# A ranked series of minibinder variants against an SCP domain-containing protein

Target, an SCP domain-containing protein from Euechinoidea: MANLDDFQQAILDAHNKLRSERGVPALAWATDIATTASNWAQNISEKGFLQNSDNQVLGENILMTTEDLDGDHVVLKWLQEENNYDYDNQKWQKGTSRFTQMIWKASTEFGVAKVPLRNKDGFVIVANYRPRGNGNRPGEYQKNVPSRSDDTV

Starting minibinder, 88 residues: MLNEEDKKILKDGSETDKKILLSAIDNGSKDSHELFFDSLDPDLFVGVSPAFKKVVEKIYDHFADLQMKGELTDESQKKLIKEIKKAL

Structure prediction before any mutation:
Amino acid sequence: MANLDDFQQAILDAHNKLRSERGVPALAWATDIATTASNWAQNISEKGFLQNSDNQVLGENILMTTEDLDGDHVVLKWLQEENNYDYDNQKWQKGTSRFTQMIWKASTEFGVAKVPLRNKDGFVIVANYRPRGNGNRPGEYQKNVPSRSDDTV
Amino acid sequence: MLNEEDKKILKDGSETDKKILLSAIDNGSKDSHELFFDSLDPDLFVGVSPAFKKVVEKIYDHFADLQMKGELTDESQKKLIKEIKKAL
């Protein structure tokens, strides 16, 4: 049985609340993904700048911040990118990738790490998803990024 | 893709800013064309000078546009990467 810390549990729960509100199945915790995320977060912490990992099979959201964010606040921060997403023209759109990965229907597993920066104040957060989302082949976004089900007249 | 002002901004960039861009290119080039330009997302370039970051955004937008049009191939990606590295 996996032992999630409070941050890991909160960010997973916040993802799954968001996904449930959109009719998307919940992400399952995967310890191997969380280990991968931790290793990459340690690399970023040591070198002091952000970089996507070279893992071609995992989706990835990264955040470097001076704040010690709770897991739900990380999700809220990435969720702000929905404001850039045009549901009438669903495809990759600039400034939306963190949002679309969080709710990507075909992604089923999740792991995350938050690591303090080694040489300055702040934290780096690495979240990984399997299978990776945000594929931009025709129809992928329509299939994987559901519009809100509510009528908000 | 890069005009002369862009090339000057890259050339005059700090060694740290250049290292960050080179590292992103080297990591991204291992990915498929669909994923390569994600490595150049300007949001990853935290702490990079604003002028340098603007050029990164132009590079990112160019690769993204080619990918959206289906015009990004192994050869065109390699050629564009060479142009960026030459400017540094």

The site lay mostly on target loops. In the starting complex, binder helix 2 met target Phe49, Asn52 and Asp54, while helices 3 and 4 gathered around target Trp92 and Lys94. The binder loop between helices 3 and 4 offered acidic side chains to target Arg98 and hydrophobic ones to target Leu50 and Met64.

All structures and outcomes were computed, and none was measured in an experiment. Each round edited the incumbent, the best design up to that point, and was judged against it.

## Round 1: D74E

Under D74E, the predicted affinity stayed about the same. Binder position 74, in helix 5, made no steady contact with the target as either aspartate or glutamate, so the longer side chain apparently had nothing to reach. The starting design remained the incumbent.

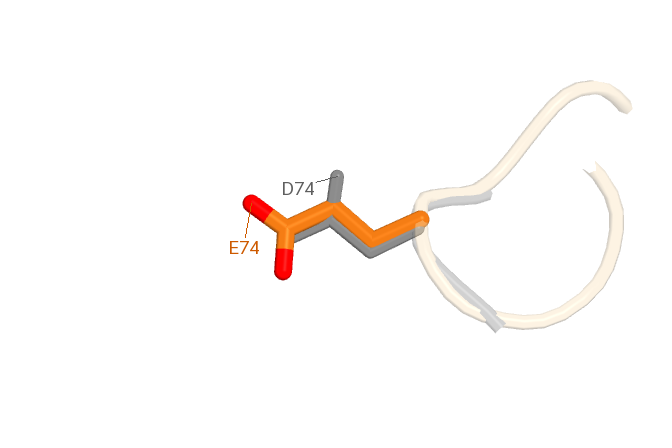
D74E is shown with the old binder laid onto the new pose, the old side chain gray and the new one orange; target residues, blue in close-ups, are too distant to appear here. Dashes in these pictures mark polar contacts in a single prediction; a bond that most other predictions lack is treated as absent in the text.

## Round 2: D41M

Carrying D41M, the binder was predicted to attach with about equal firmness. Binder Asp41, in the loop after helix 3, had formed a salt bridge with target Arg98, and methionine packed against that arginine instead. The packing may have compensated for the lost charge pair. The edit was not kept.

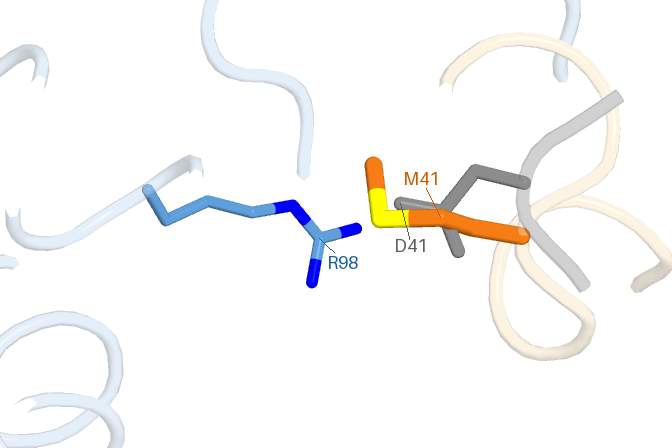
D41M is shown beside target Arg98.

## Round 3: S39T

In the modelled complex, the S39T variant bound more favorably than the incumbent and replaced it. Binder Ser39, in helix 3, had only grazed target Asn52, whereas threonine packed against it, plausibly through its added methyl group.

Elsewhere, binder Asp31 gained a salt bridge with target Arg137, and binder His33 packed against that arginine and formed a backbone-to-backbone hydrogen bond with target Asn136. The salt bridge from binder Lys30 to target Asp54 was lost.

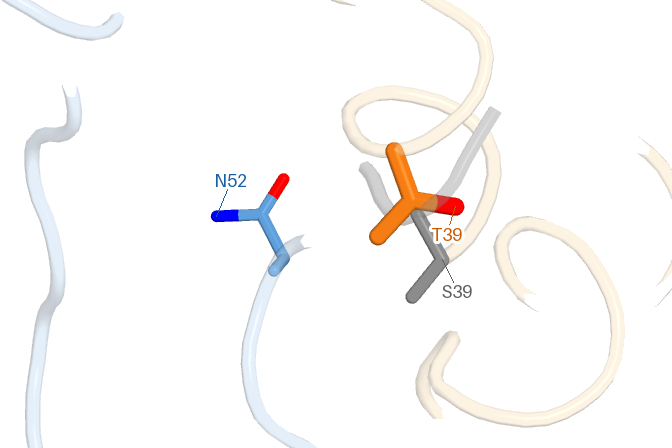
S39T is shown beside target Asn52.

## Round 4: T39H

The expected effect of T39H on affinity was negligible. Histidine lay against target Asn52 as threonine had, and binder Leu44 gained contact with target Ile62. The position seemed to reward more bulk than serine offered without demanding one particular shape. Binder Thr39 was retained.

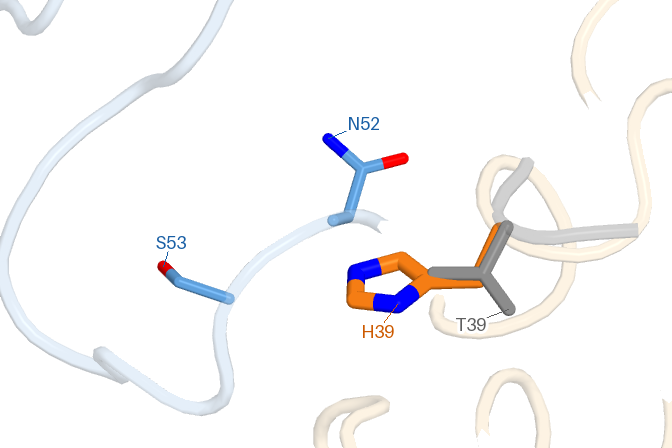
T39H is shown with target Asn52 and Ser53.

## Round 5: D61E

D61E yielded a binder predicted to grip the target far less firmly, and it was discarded. Binder Asp61, in helix 4, had formed a salt bridge with target Lys94, which glutamate only brushed. Salt bridges from binder Glu34 and Asp43 to target Arg132 and Arg98, respectively, also disappeared, as did contact between binder Val46 and target Met64, although binder Met68 reached target Lys91. Because the charge was unchanged, the extra methylene probably spoiled the spacing of the pair.

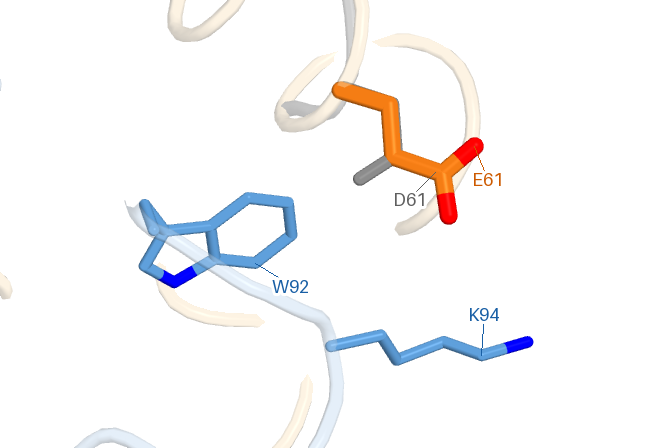
D61E is shown with target Trp92 and Lys94, the old binder laid onto the new pose.

## Round 6: N27D

The computed verdict on N27D was an impaired binder. Binder Asn27, in helix 2, had hydrogen-bonded to the backbone of target Asn52, rested against target Ser53 and Asp54, and bonded through its own backbone to target Gln56. Aspartate held none of these contacts, and others were lost at target Met64, Arg98 and Asn136. A carboxylate cannot donate a hydrogen bond as an amide does, and it may also have been repelled by target Asp54. The asparagine stayed.

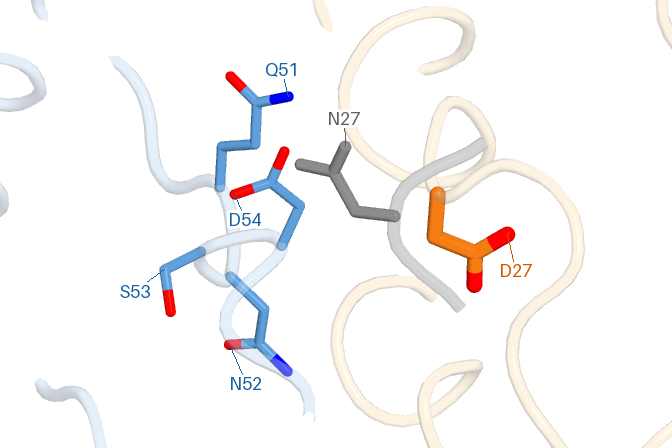
N27D is shown with target Gln51, Asn52, Ser53 and Asp54.

## Round 7: F37Y

Under F37Y, the modelled affinity hardly moved, and the incumbent stood. Either aromatic ring at binder position 37, in helix 3, lay against target Trp92, so the hydroxyl appeared to add little. New contacts from binder Leu35 to target Asn134 and from binder Leu44 to target Ile62 brought no evident advantage.

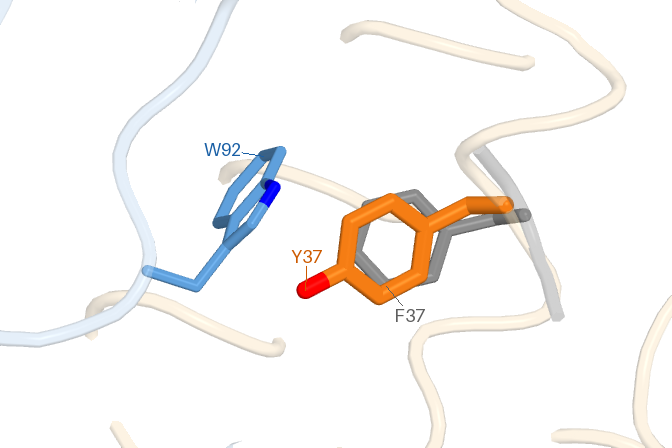
F37Y is shown beside target Trp92.

## Round 8: H33P

Carrying H33P, the binder was expected to attach less firmly. Proline, early in binder helix 3, kept neither the histidine's backbone hydrogen bond with target Asn136 nor its packing against target Arg137. Binder Asp31 and Glu34 lost their salt bridges and binder Leu35 left target Trp92, while binder Lys30 met target Gln56. Proline lacks an amide hydrogen and restricts the backbone, which may have unsettled this whole segment. The edit was dropped.

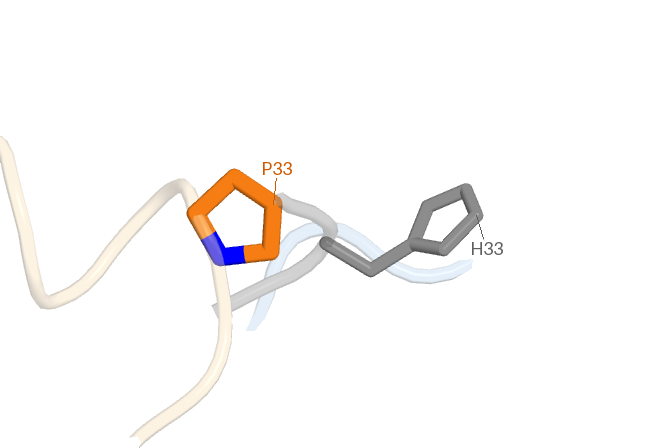
H33P is shown with the old binder laid onto the new pose and no target residue near enough to draw.

## Round 9: I20L

In the modelled complex, the I20L variant bound less favorably than the incumbent and was set aside. Both isomers at binder position 20, in helix 2, packed against target Phe49, so the local contact did not explain the result. Binder Asp38 did lose its hydrogen bond to target Trp92, and binder Leu35 its contact with target Asn136, suggesting that the altered branching shifted the fit farther along the interface.

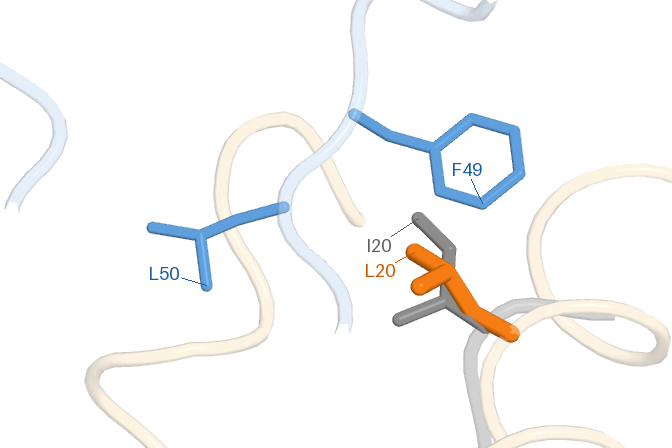
I20L is shown with target Phe49 and Leu50.

## Round 10: F37V

The predicted effect of F37V on affinity was beneficial, and the edit joined S39T in the incumbent. Valine still packed against target Trp92. Since phenylalanine and tyrosine had ranked alike, a smaller side chain may have let helix 3 settle better than either ring allowed.

Binder Lys30 regained its salt bridge with target Asp54, binder Asp31 switched from target Arg137 to Arg132, and binder Glu34 hydrogen-bonded to the backbone of target Asn136. Binder His33 gave up its contacts with target Asn136 and Arg137, which were evidently dispensable in this arrangement.

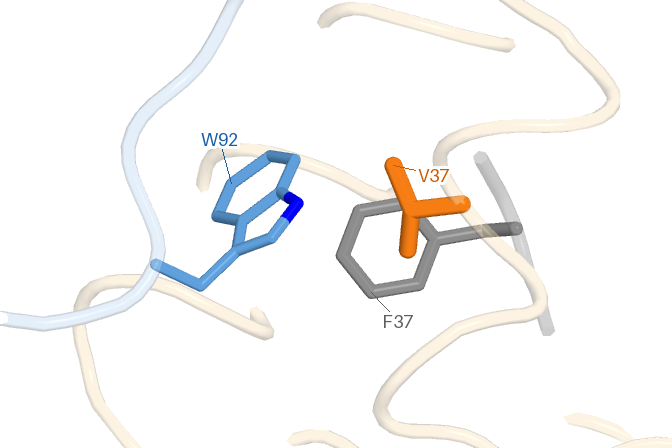
F37V is shown beside target Trp92.

## Round 11: A64L

A64L yielded a binder expected to grip the target far less firmly, and it was rejected. Binder Ala64, in helix 4, had sat against target Trp92 and Lys94. The leucine variant could not be placed reliably on the target, so its contacts were unknown. Crowding in a space suited to a methyl group was a plausible cause.

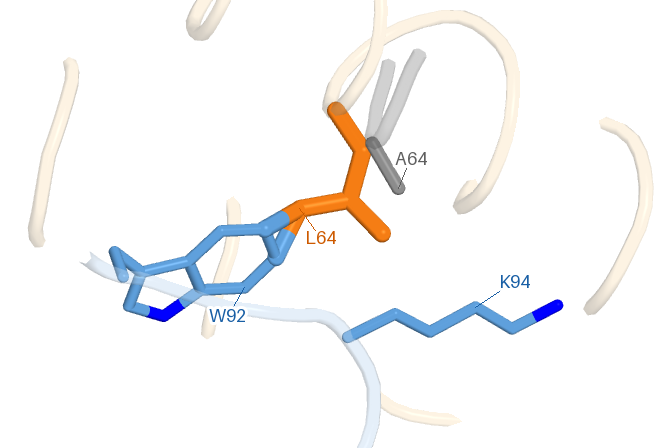
A64L is shown with target Trp92 and Lys94.

## Round 12: L35Q+Q67L

The computed verdict on L35Q+Q67L was an improved binder, and both edits were carried forward. In helix 3, binder Leu35 had touched target Arg132 and Asn134, and glutamine kept only the arginine contact. In helix 4, binder position 67 packed against target Trp92 before and after. Binder Lys30 and Asp31 gained contacts with target Gln56, and the hydrogen bond from binder Glu34 moved from the backbone of target Asn136 to its side chain.

Glutamine may have suited the polar surroundings and leucine the indole ring, but neither edit was tried alone, so the credit could not be divided.

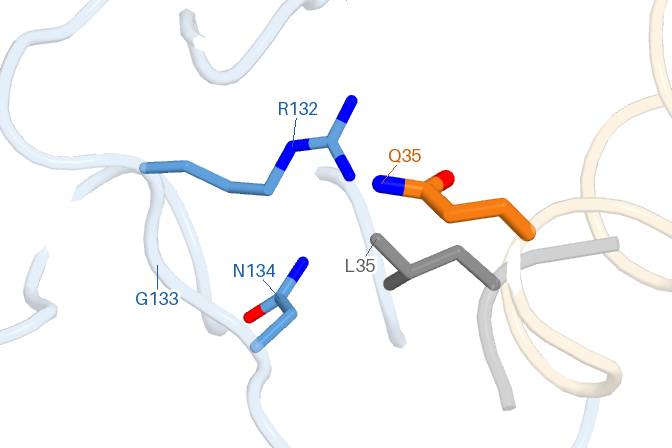
L35Q is shown with target Arg132, Gly133 and Asn134.

## Round 13: K19A

Under K19A, the predicted affinity was essentially unchanged. Binder Lys19, in helix 2, had leaned on target Phe49, whereas alanine made no lasting contact. Binder Ser23 meanwhile gained a hydrogen bond to target Gln51. The lysine's packing was apparently minor or replaceable, and the incumbent was retained.

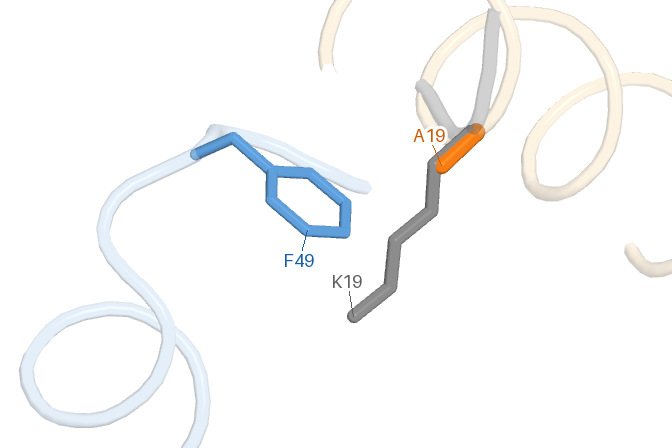
K19A is shown beside target Phe49.

## Round 14: D38S

Carrying D38S, the binder was predicted to attach far less firmly. Binder Asp38, in helix 3, had hydrogen-bonded to target Trp92 and Ser97 while also packing against the tryptophan. Serine kept only the bond to target Ser97, and binder Glu34 shifted back to the backbone of target Asn136. The shorter, neutral side chain probably could not span both partners as the carboxylate had. The aspartate stayed.

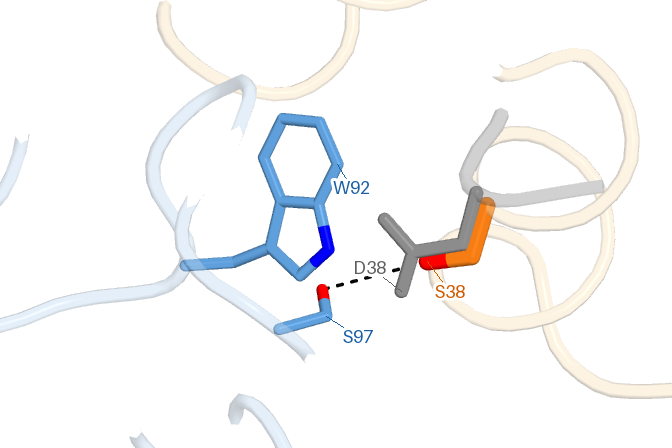
D38S is shown with target Trp92 and Ser97.

## Round 15: E34K

In the modelled complex, the E34K variant bound far less favorably than the incumbent and was discarded. Binder Glu34, in helix 3, had packed against target Trp92 and Asn136 and hydrogen-bonded to the latter. Lysine kept the tryptophan contact but turned to target Asn134, bonding to its backbone. Binder Lys19 and Asp31 lost touch with target Phe49 and Gln56, respectively. Besides abandoning target Asn136, the edit introduced a positive charge that was probably unwelcome near target Arg132 and Arg137.

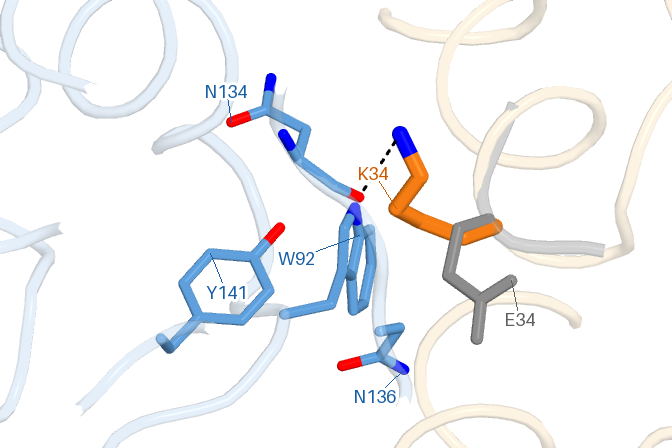
E34K is shown with target Trp92, Asn134, Asn136 and Tyr141.

## Round 16: D41N+L44N

No appreciable effect on affinity was expected from D41N+L44N, and neither edit was kept. In the binder loop, Asp41 had paired with target Arg98 but also sat near the like charge of target Glu81; asparagine only skimmed these two and target Gly95. Binder Leu44 had covered target Leu50 and Ile62, and asparagine retained only the former. Relief of repulsion may have offset the lost contacts, although the two edits could not be separated.

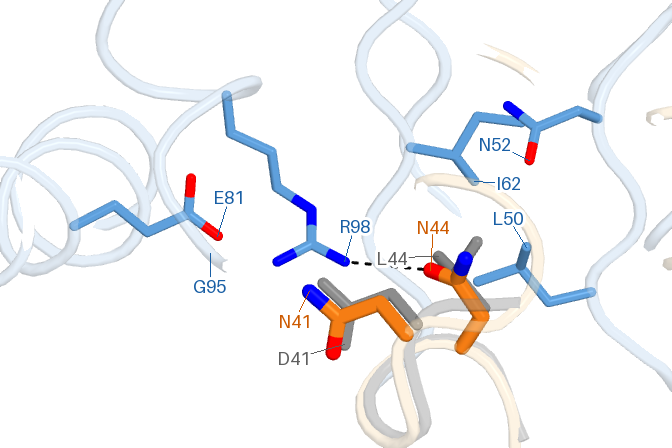
D41N+L44N is shown with target Leu50, Asn52, Ile62, Glu81, Gly95 and Arg98.

## The final design

The best design carried L35Q+F37V+S39T+Q67L. It ranked far above the start in predicted binding, and its interface was modelled with confidence.

Final sequence: MLNEEDKKILKDGSETDKKILLSAIDNGSKDSHEQFVDTLDPDLFVGVSPAFKKVVEKIYDHFADLLMKGELTDESQKKLIKEIKKAL

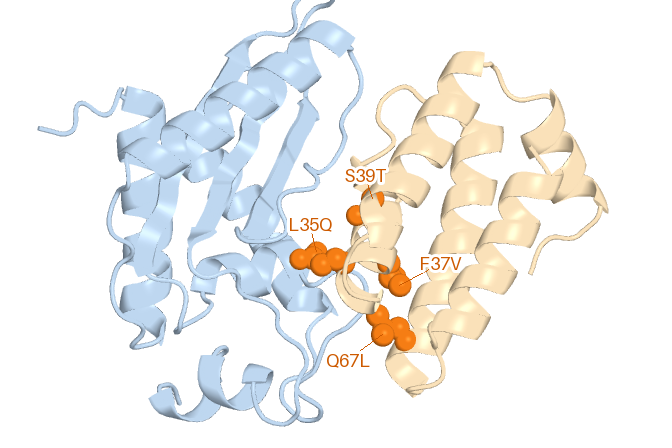
The whole final complex is shown with the target pale blue, the binder pale orange and the side chains that differ from the start as orange spheres.

## What the predictions favored

The predictions favored a close fit around target Trp92, supplied by binder Val37, Ala64, Leu67 and Met68. Compact side chains were preferred at two of these positions: valine over an aromatic ring at 37, and alanine over leucine at 64. Leucine at binder position 67 was supported only together with glutamine at 35.

Acidic residues anchored this patch. Binder Asp38 bridged target Trp92 and Ser97, binder Glu34 engaged target Asn136, and binder Asp61 paired with target Lys94. Along helix 2, the predictions preferred binder Ile20 against target Phe49 and the amide of binder Asn27 at the backbone of target Asn52. At binder position 39, threonine outranked serine and histidine matched threonine, although the contact there did not persist in the final complex.

Binder positions 19, 41 and 74 tolerated the substitutions tried, as did 44 within a paired edit. The binder changes most strongly disfavored were added bulk at 64, a longer acid at 61, serine at 38 and a positive charge at 34. Aspartate at 27, proline at 33 and leucine at 20 were also predicted to weaken binding.